The starting design is a nanobody that sits against its target, a STAS-like domain-containing protein from Pseudomonas, mainly through its CDR1 and CDR2 loops.

Target sequence: MNAMTIYVAKDFTRMPCVRNREDGKNSGEEFRDEILLPALRTNDQVVVDLDGVLSLGSSFLEEAFGGLVRKGYFTAKELGAKLVLKFQLASYVEETWGYIKIARKES

Starting nanobody: QVQLVESGGGLVQVGGSLRLSCVVSGSYFRFLSVGWYRQAPGKRREMVADILNNGKTNYAGSVKGRFTISRDNAKKTSYLQMNNVKPEDTGVYYCRLEPAKGYWGQGTQVTVSS

Backbone model:
């Protein structure tokens, strides 16, 4: 079993607050497409560690994680088996899993 | 902008060794897989080895046991250690990133001489 840890603050940005590429640098769309998806496609487990970020936007979280389901890359069930979210404030982890679970695949 | 630069090619005698390097810029390298390919004159480009973002490696049967692929994420570099080279190893060697399709380096020539 292979696992990979993504340290968002170190590997990407300390300010994960932007939704899409057209909205600015270091967006949830960019994170999903260039980091999260490659990690999920080649590893049995992926840990996303948000500790150390200076802020954390709901739009970023929904795009990066809910967007995995909305774009049809993974189901919520598959993500439950592969993805681990780590952050010192459990409410953000719960919010993010909420986005994953309510997301519907877009046609 | 993603750029890949291969180096380390040259003339090597049969049975000898050579180490190729692929330096990558403009990407989140540690989350990408790196593949090495080669193209001999008159032949199509073929996969030689790859190394996934989790460190797992795969090799073509023709080089298994002789070549070793590796990566150094701090330097954003992949290496291909070529040992016990054979004449059929002659060709231009390229690196490629996945999933960043279409990103190839310019290649580095390896010539195996008797």
């Amino acid at each position: 079993m292979n696992a990979m840890t993504i340290y968002v603050a170190k590997d990407f940005t300390r300010m994960p607050c932007v939704r899409n590429r057209e909205d600015g640098k270091n967006s949830g769309e960019e994170f999903r497409d260039e980091i999260l998806l490659p990690a999920l496609r080649t590893n049995d487990q992926v840990v996303v560690d948000l500790d150390g970020v200076l802020s954390l936007g709901s739009s970023f979280l929904e795009e990066a994680f809910g967007g995995l389901v909305r774009k049809g890359y993974f189901t919520a069930k598959e993500l439950g088996a592969k993805l681990v979210l780590k952050f010192q404030l459990a409410s953000y982890v719960e919010e993010t899993w909420g986005y994953i679970k309510i997301a519907r695949k877009e046609s | 902008q993603v750029q890949l630069v291969e180096s380390g090619g040259g003339l090597v005698q049969v049975g000898g060794s050579l180490r190729l390097s692929c330096v990558v810029s403009g990407s989140y390298f540690r989350f990408l897989s790196v593949g090495w390919y080669r193209q001999a004159p008159g032949k199509r480009r073929e996969m030689v080895a790859d190394i996934l973002n989790n460190g797992k490696t795969n090799y073509a049967g023709s080089v298994k046991g002789r070549f070793t692929i590796s990566r150094d994420n701090a330097k954003k570099t992949s290496y291909l250690q070529m040992n016990n080279v054979k004449p059929e190893d002659t060709g231009v060697y390229y690196c490629r990133l996945e999933p960043a399709k279409g990103y190839w380096g310019q290649g580095t020539q390896v010539t195996v001489s008797s």

Numbering runs sequentially along each chain, without an antibody scheme. In CDR1, Tyr28 lies on the target's helices, while Arg30 and Phe31 reach both helix and strand. In CDR2, Asn53 and Asn54 meet the target around Thr42, and Pro99 of CDR3 rests on target Pro38.

All structures and effects here are computed predictions of the interface, not measurements. Each candidate makes one swap in the nanobody and is compared with the parent, the best design up to that point.

Problem: Evaluate the effect of p.Asn53Trp on predicted affinity. In CDR2, Asn53 packs against target Met4 and hydrogen-bonds to Thr42, Asn43 and the backbone of Pro38.

Solution: Predicted affinity decreases sharply, and the parent stays. The variant cannot be placed reliably on the target. A bulky indole probably neither fits here nor replaces the bonds made by a small amide.

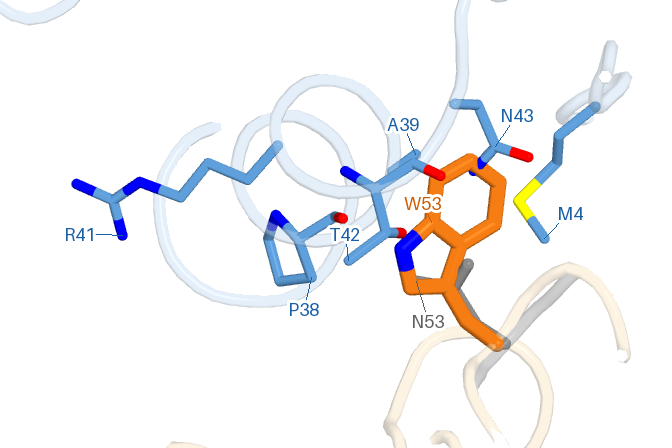
The p.Asn53Trp variant laid onto the parent's pose near target Met4, Pro38, Thr42 and Asn43, with the old side chain gray, the new one orange and target residues blue. Dashes in these pictures mark polar contacts in a single prediction; only those that persist from model to model count as bonds in the text.

Problem: Is p.Asn53His likely to strengthen binding? It replaces the same amide between target Met4, Pro38, Thr42 and Asn43.

Solution: No, it probably weakens it greatly. Again no trustworthy pose emerges. Histidine can donate and accept hydrogen bonds, but its ring may present them at the wrong angles.

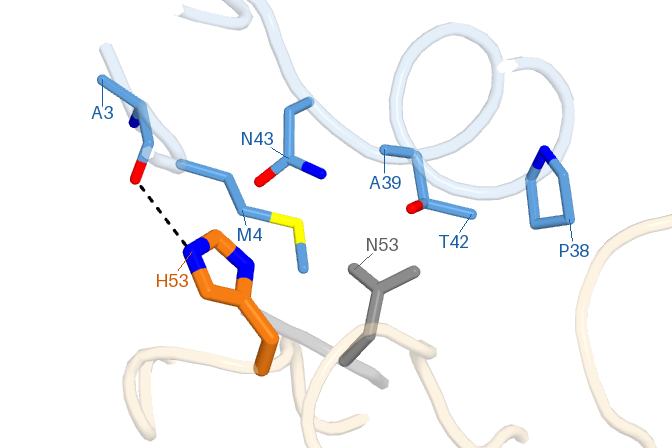
The p.Asn53His swap with target Met4, Pro38, Thr42 and Asn43.

Problem: Hey, p.Phe31Tyr: good idea or bad idea for binding? Phe31 in CDR1 nestles against target Met4, Ile6, Asp11 and Ile35.

Solution: Bad idea by this prediction; binding drops steeply, and the modelled placement becomes uncertain. Tyrosine adds only a hydroxyl, which suggests that this largely greasy site has little tolerance for polar atoms.

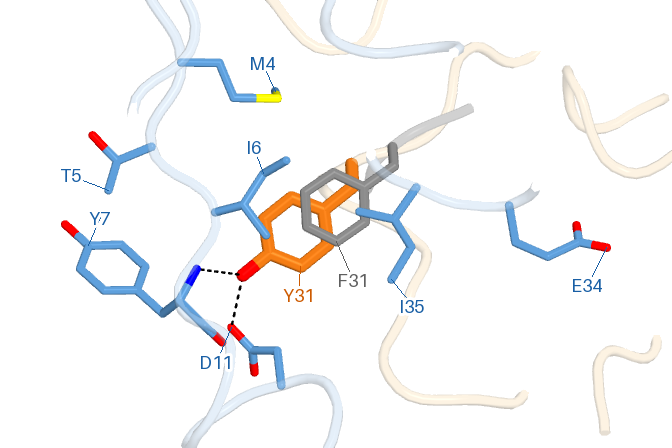
The p.Phe31Tyr swap with target Met4, Ile6, Asp11 and Ile35.

Problem: Is p.Leu32Gln deleterious to predicted binding? Leu32 in CDR1 has no consistent contact with the target.

Solution: No; it is predicted to be advantageous, and this candidate becomes the parent. Gln32 just grazes target Glu34. An amide plausibly suits that acidic neighbor better than leucine does, though such light contact is thin evidence.

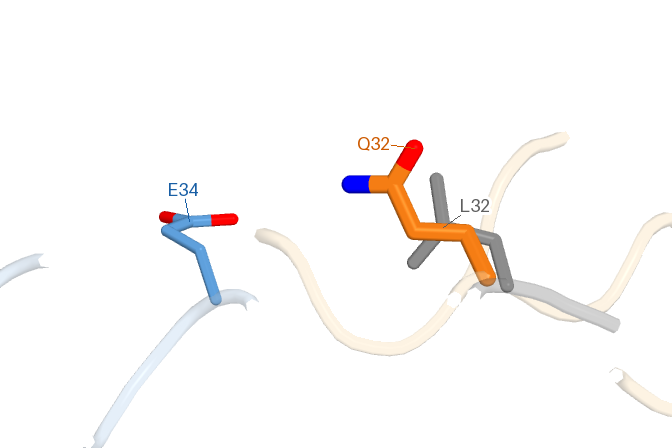
The p.Leu32Gln swap with target Glu34.

Problem: Describe how the p.Arg30Lys variant is expected to bind compared with the parent. Arg30 in CDR1 forms a salt bridge with target Asp11 and a hydrogen bond to the backbone of Thr5.

Solution: It is predicted to bind much as the parent does, and is not kept. Lys30 preserves the salt bridge but drops the Thr5 bond, while nanobody Gln32 gains a bond to the backbone of target Glu34. The positive charge seems to be what matters.

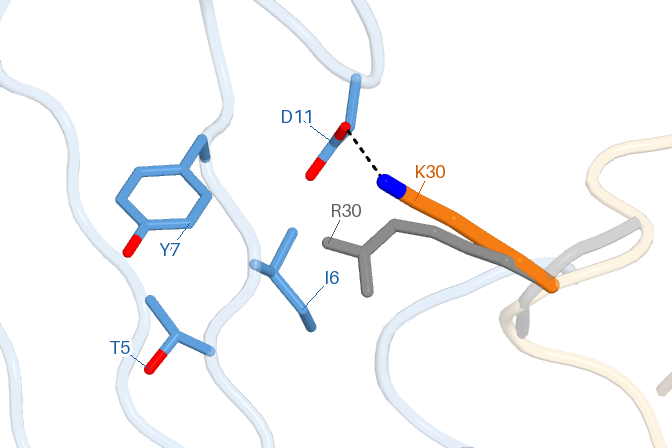
The p.Arg30Lys swap with target Thr5 and Asp11.

Problem: Hypothetically, would p.Ser33Asn make this nanobody worse or better at binding? Ser33 in CDR1 makes no lasting contact with the target.

Solution: Better, in the prediction, so Asn33 joins Gln32 in the parent. It brushes target Thr42. Nanobody Asn53 and Asn54 now pack against that threonine, although Asn53 gives up its hydrogen bond to it. The gain may come from a snugger fit around Thr42.

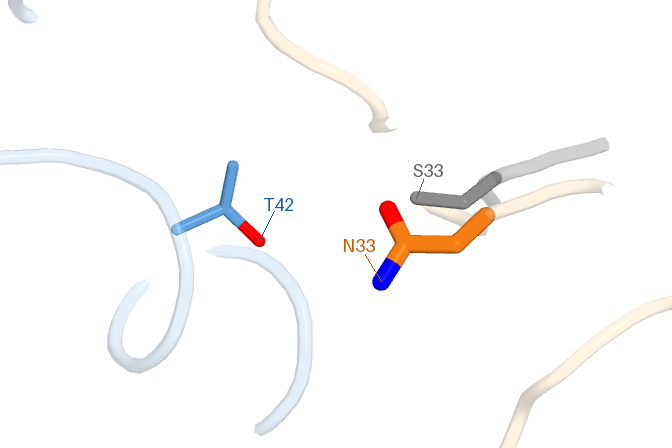
The p.Ser33Asn swap with target Thr42.

Problem: Evaluate the effect of p.Tyr28Arg on predicted affinity. Tyr28 in CDR1 lies across target Phe12, Glu30, Glu34 and Ile35, and hydrogen-bonds to Glu30.

Solution: Predicted affinity decreases greatly. Arg28 still touches Phe12 and Ile35 and forms salt bridges with both glutamates, while nanobody Asn53 trades packing on target Thr42 for a hydrogen bond. Charge pairs exposed to water probably cannot repay the loss of a flat aromatic ring.

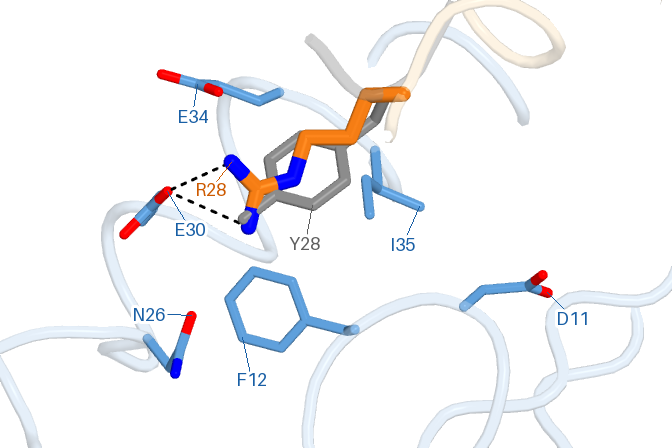
The p.Tyr28Arg swap with target Phe12, Glu30, Glu34 and Ile35.

Problem: Is p.Asn54Gln likely to strengthen binding? Asn54 in CDR2 packs against target Thr42 and hydrogen-bonds to its backbone.

Solution: No, it probably weakens it. Gln54 retains the backbone bond but loses the packing, and nanobody Asn53 shifts from packing on Thr42 to hydrogen-bonding with it. The extra methylene may loosen the fit.

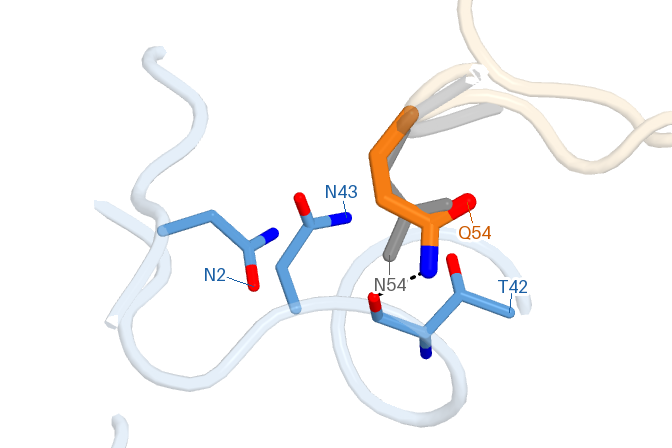
The p.Asn54Gln swap with target Asn2, Thr42 and Asn43.

Problem: Hey, p.Arg30Lys on the parent that now carries Asn33: good idea or bad idea? Arg30 still engages target Asp11 and the Thr5 backbone.

Solution: Neither, really. Predicted binding holds about steady, and arginine stays. Lysine again keeps only the salt bridge, supporting the idea that the Thr5 bond contributes little.

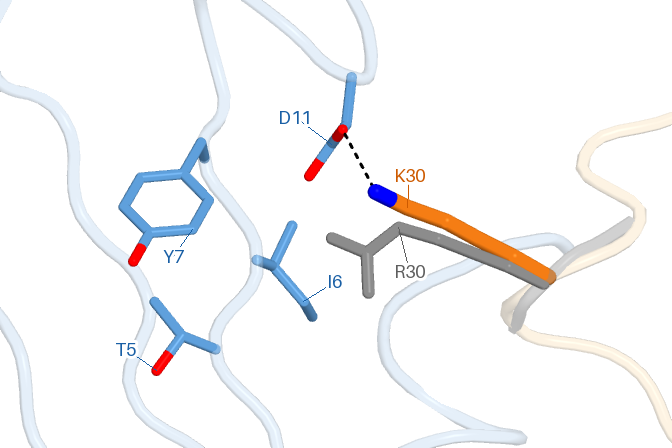
The p.Arg30Lys swap with target Thr5, Ile6, Tyr7 and Asp11.

Problem: Is p.Asn54Thr deleterious to predicted binding? It replaces the amide that leans on target Thr42 and bonds to its backbone.

Solution: Yes, it is predicted to be strongly deleterious. Thr54 only skims target Asn2, Thr42 and Asn43, and nanobody Asn53 again exchanges its Thr42 packing for a hydrogen bond. The short, branched side chain apparently cannot do either of asparagine's jobs.

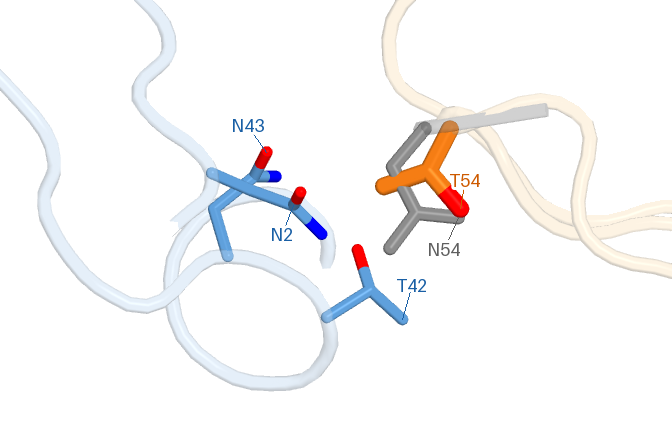
The p.Asn54Thr swap with target Asn2, Thr42 and Asn43.

Problem: Describe how the p.Asn53Tyr variant is expected to bind compared with the parent. Asn53 now packs against target Met4 and Thr42, and hydrogen-bonds to Asn43 and the Pro38 backbone.

Solution: It is predicted to bind far more weakly, with no dependable pose. Like the other rings tried here, tyrosine probably cannot match the amide's compact bonding geometry.

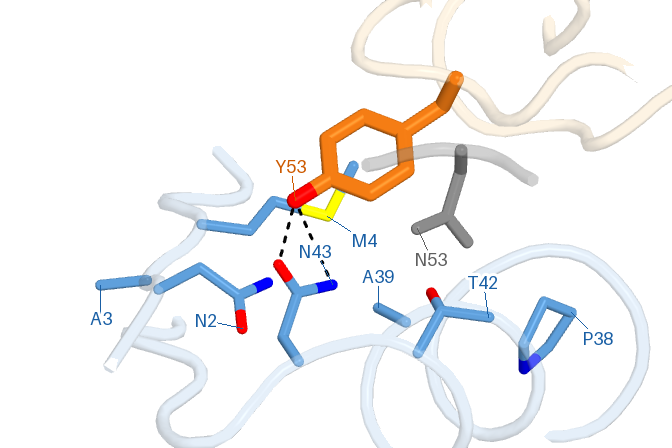
The p.Asn53Tyr swap with target Met4, Pro38, Thr42 and Asn43.

Problem: Hypothetically, would p.Asn53Ile make binding worse or better? Asn53 combines packing on target Met4 and Thr42 with bonds to Pro38 and Asn43.

Solution: Much worse, in the prediction. Ile53 keeps the packing but has no side-chain hydrogen bonds to offer, and nanobody Leu52 and Asn54 lose their packing on Thr42. Roughly the right size seems insufficient without the polar groups.

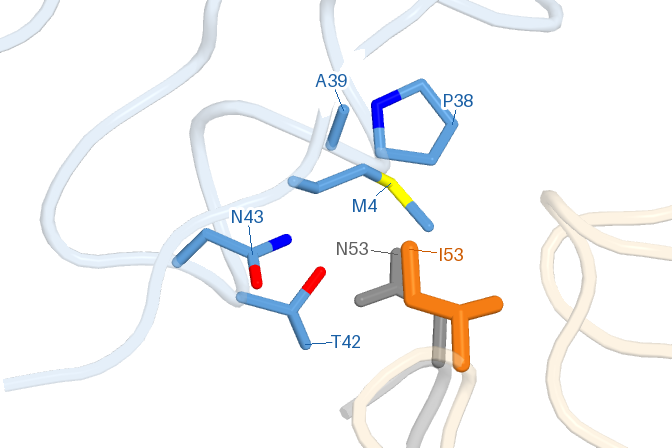
The p.Asn53Ile swap with target Met4, Pro38, Thr42 and Asn43.

Problem: Evaluate the effect of p.Tyr28Lys on predicted affinity. The tyrosine covers target Phe12, Glu30, Glu34 and Ile35, and bonds to Glu30.

Solution: Predicted affinity falls a long way. Lys28 packs against Phe12, Glu34 and Ile35 and pairs with both glutamates. However, nanobody Leu52, Asn53 and Asn54 all stop packing on target Thr42, although Asn53 gains a hydrogen bond there. As with arginine, a flexible cation looks like a poor substitute for the ring.

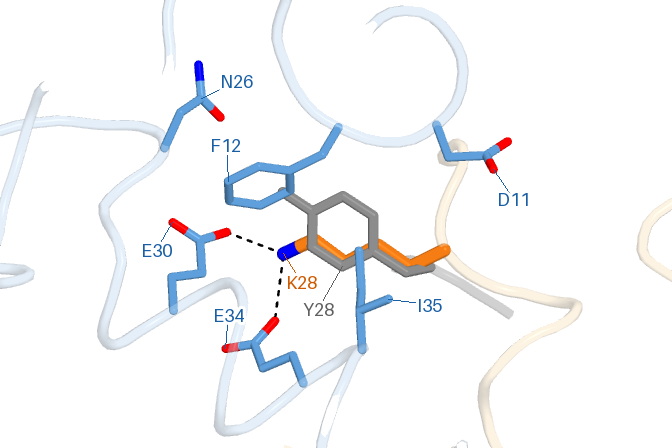
The p.Tyr28Lys swap with target Phe12, Glu30, Glu34 and Ile35.

Problem: Is p.Phe31His likely to strengthen binding? Phe31 occupies the space among target Met4, Ile6, Asp11 and Ile35.

Solution: No, it probably weakens it severely, and no convincing pose is found. Histidine is smaller than phenylalanine and tyrosine is larger, yet both fare badly, which points to their shared polarity as the likely trouble.

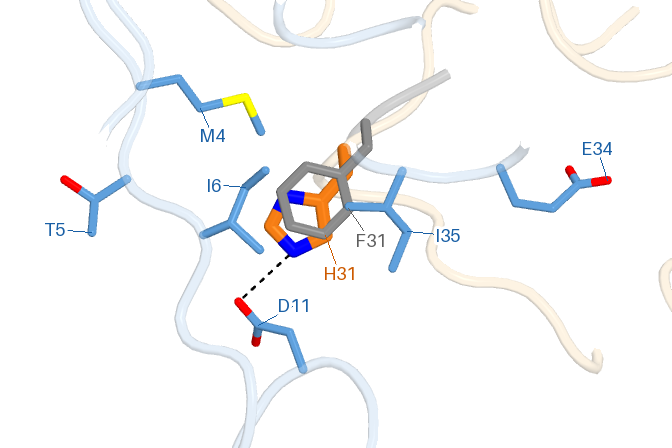
The p.Phe31His swap with target Met4, Ile6, Asp11 and Ile35.

Problem: Hey, p.Asn53Trp with Gln32 and Asn33 in place: good idea or bad idea? Here Asn53 packs on target Met4 and Thr42, and bonds to Pro38 and Asn43.

Solution: Bad idea; predicted binding drops heavily and the placement is again unreliable. The CDR1 swaps do not appear to make this site any more accommodating to an indole.

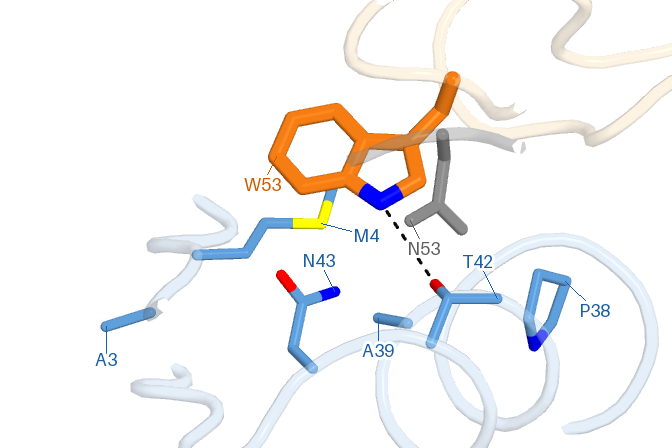
The p.Asn53Trp swap with target Met4, Pro38, Ala39, Thr42 and Asn43.

Problem: Is p.Asn54Tyr deleterious to predicted binding? Asn54 supplies both packing and a backbone hydrogen bond at target Thr42.

Solution: Yes, it is predicted to be deleterious. Tyr54 packs against target Asn2 and Thr42 but loses the bond. Glutamine keeps the bond, tyrosine keeps the packing, and threonine, with neither, suffers most, so both interactions probably count.

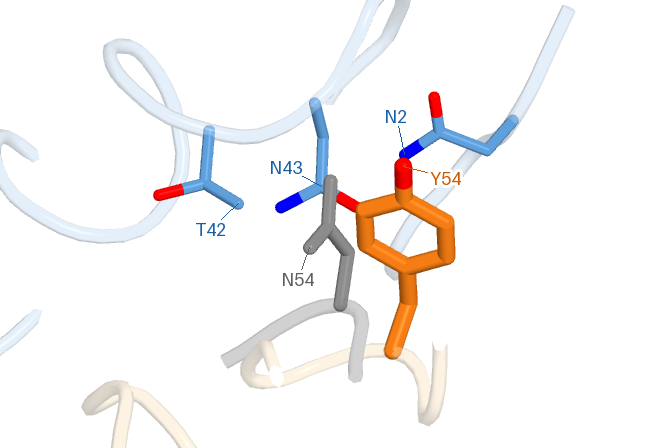
The p.Asn54Tyr swap with target Asn2, Thr42 and Asn43.

Problem: Describe how the p.Gln32Tyr variant is expected to bind compared with the parent. By now, Gln32 hydrogen-bonds to both the side chain and backbone of target Glu34.

Solution: It is predicted to bind much more weakly. Tyr32 makes the same kinds of bonds to Glu34, so the contacts do not explain the loss. The rigid ring may simply be harder to accommodate.

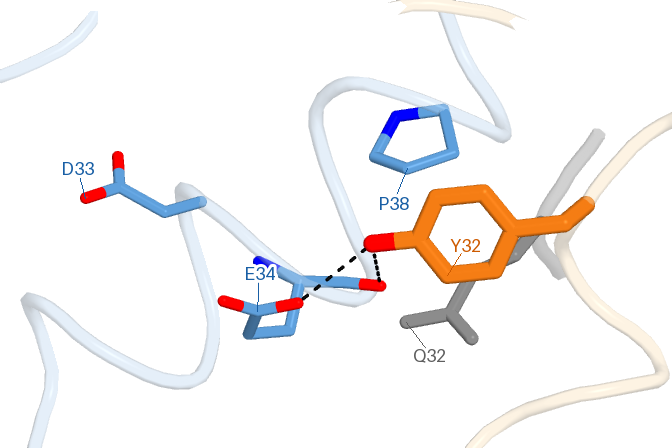
The p.Gln32Tyr swap with target Asp33, Glu34 and Pro38.

Problem: Hypothetically, would p.Gly102Ser make binding worse or better? Gly102 in CDR3 has no regular contact with the target.

Solution: Much better, in the prediction, and this candidate becomes the parent. Ser102 makes no regular contact either, and nanobody Arg30 loses its bond to target Thr5, so contacts leave the gain unexplained. Serine might steady CDR3 by restricting a backbone that glycine leaves flexible.

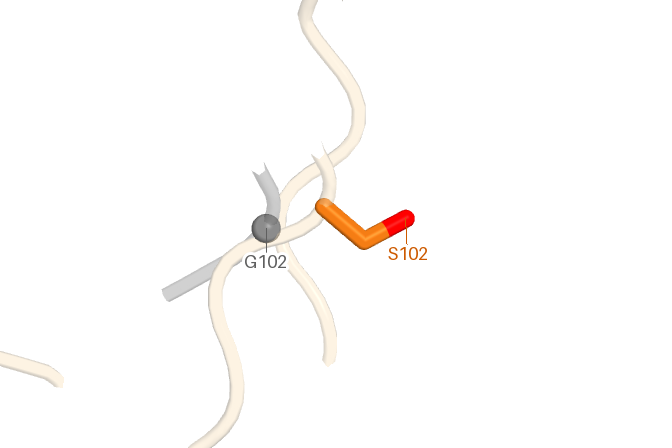
The p.Gly102Ser swap, with no target residue close enough to be drawn.

The best design overall carries p.Leu32Gln, p.Ser33Asn and p.Gly102Ser. It is predicted to bind far better than the starting nanobody, with a confidently modelled interface.

Final nanobody: QVQLVESGGGLVQVGGSLRLSCVVSGSYFRFQNVGWYRQAPGKRREMVADILNNGKTNYAGSVKGRFTISRDNAKKTSYLQMNNVKPEDTGVYYCRLEPAKSYWGQGTQVTVSS

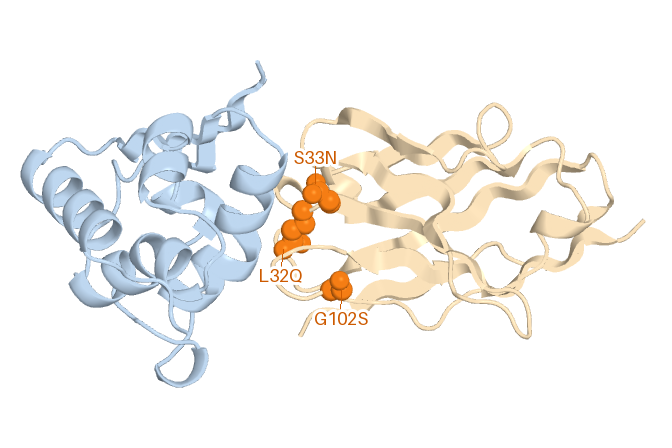
The whole final complex, with the target pale blue, the nanobody pale orange and the side chains that differ from the start as orange spheres.

So what does this target want? The predictions favor an aromatic core in CDR1: Tyr28 across target Phe12 and Ile35, with its hydroxyl toward Glu30, and nonpolar Phe31 against target Met4, Ile6 and Ile35. Beside them, either arginine or lysine at nanobody position 30 serves to pair with target Asp11.

Around that core, they favor amides. Gln32 bonds to target Glu34, and Asn33 bonds to target Thr42 in the final model. Asn53 reaches target Asn43 and the Pro38 backbone, while Asn54 holds the Thr42 backbone, with Leu52 packing alongside. In CDR3, Pro99 and Tyr103 meet target Glu34 and Ala100 meets target Asp33, while serine is preferred to glycine at position 102 despite lying off the interface.

The predictions argue against trading Tyr28 for a cation, however inviting the nearby glutamates look. They also disfavor polar rings at nanobody position 31, tyrosine at 32, rings or isoleucine at 53, and longer, branched or aromatic replacements for Asn54.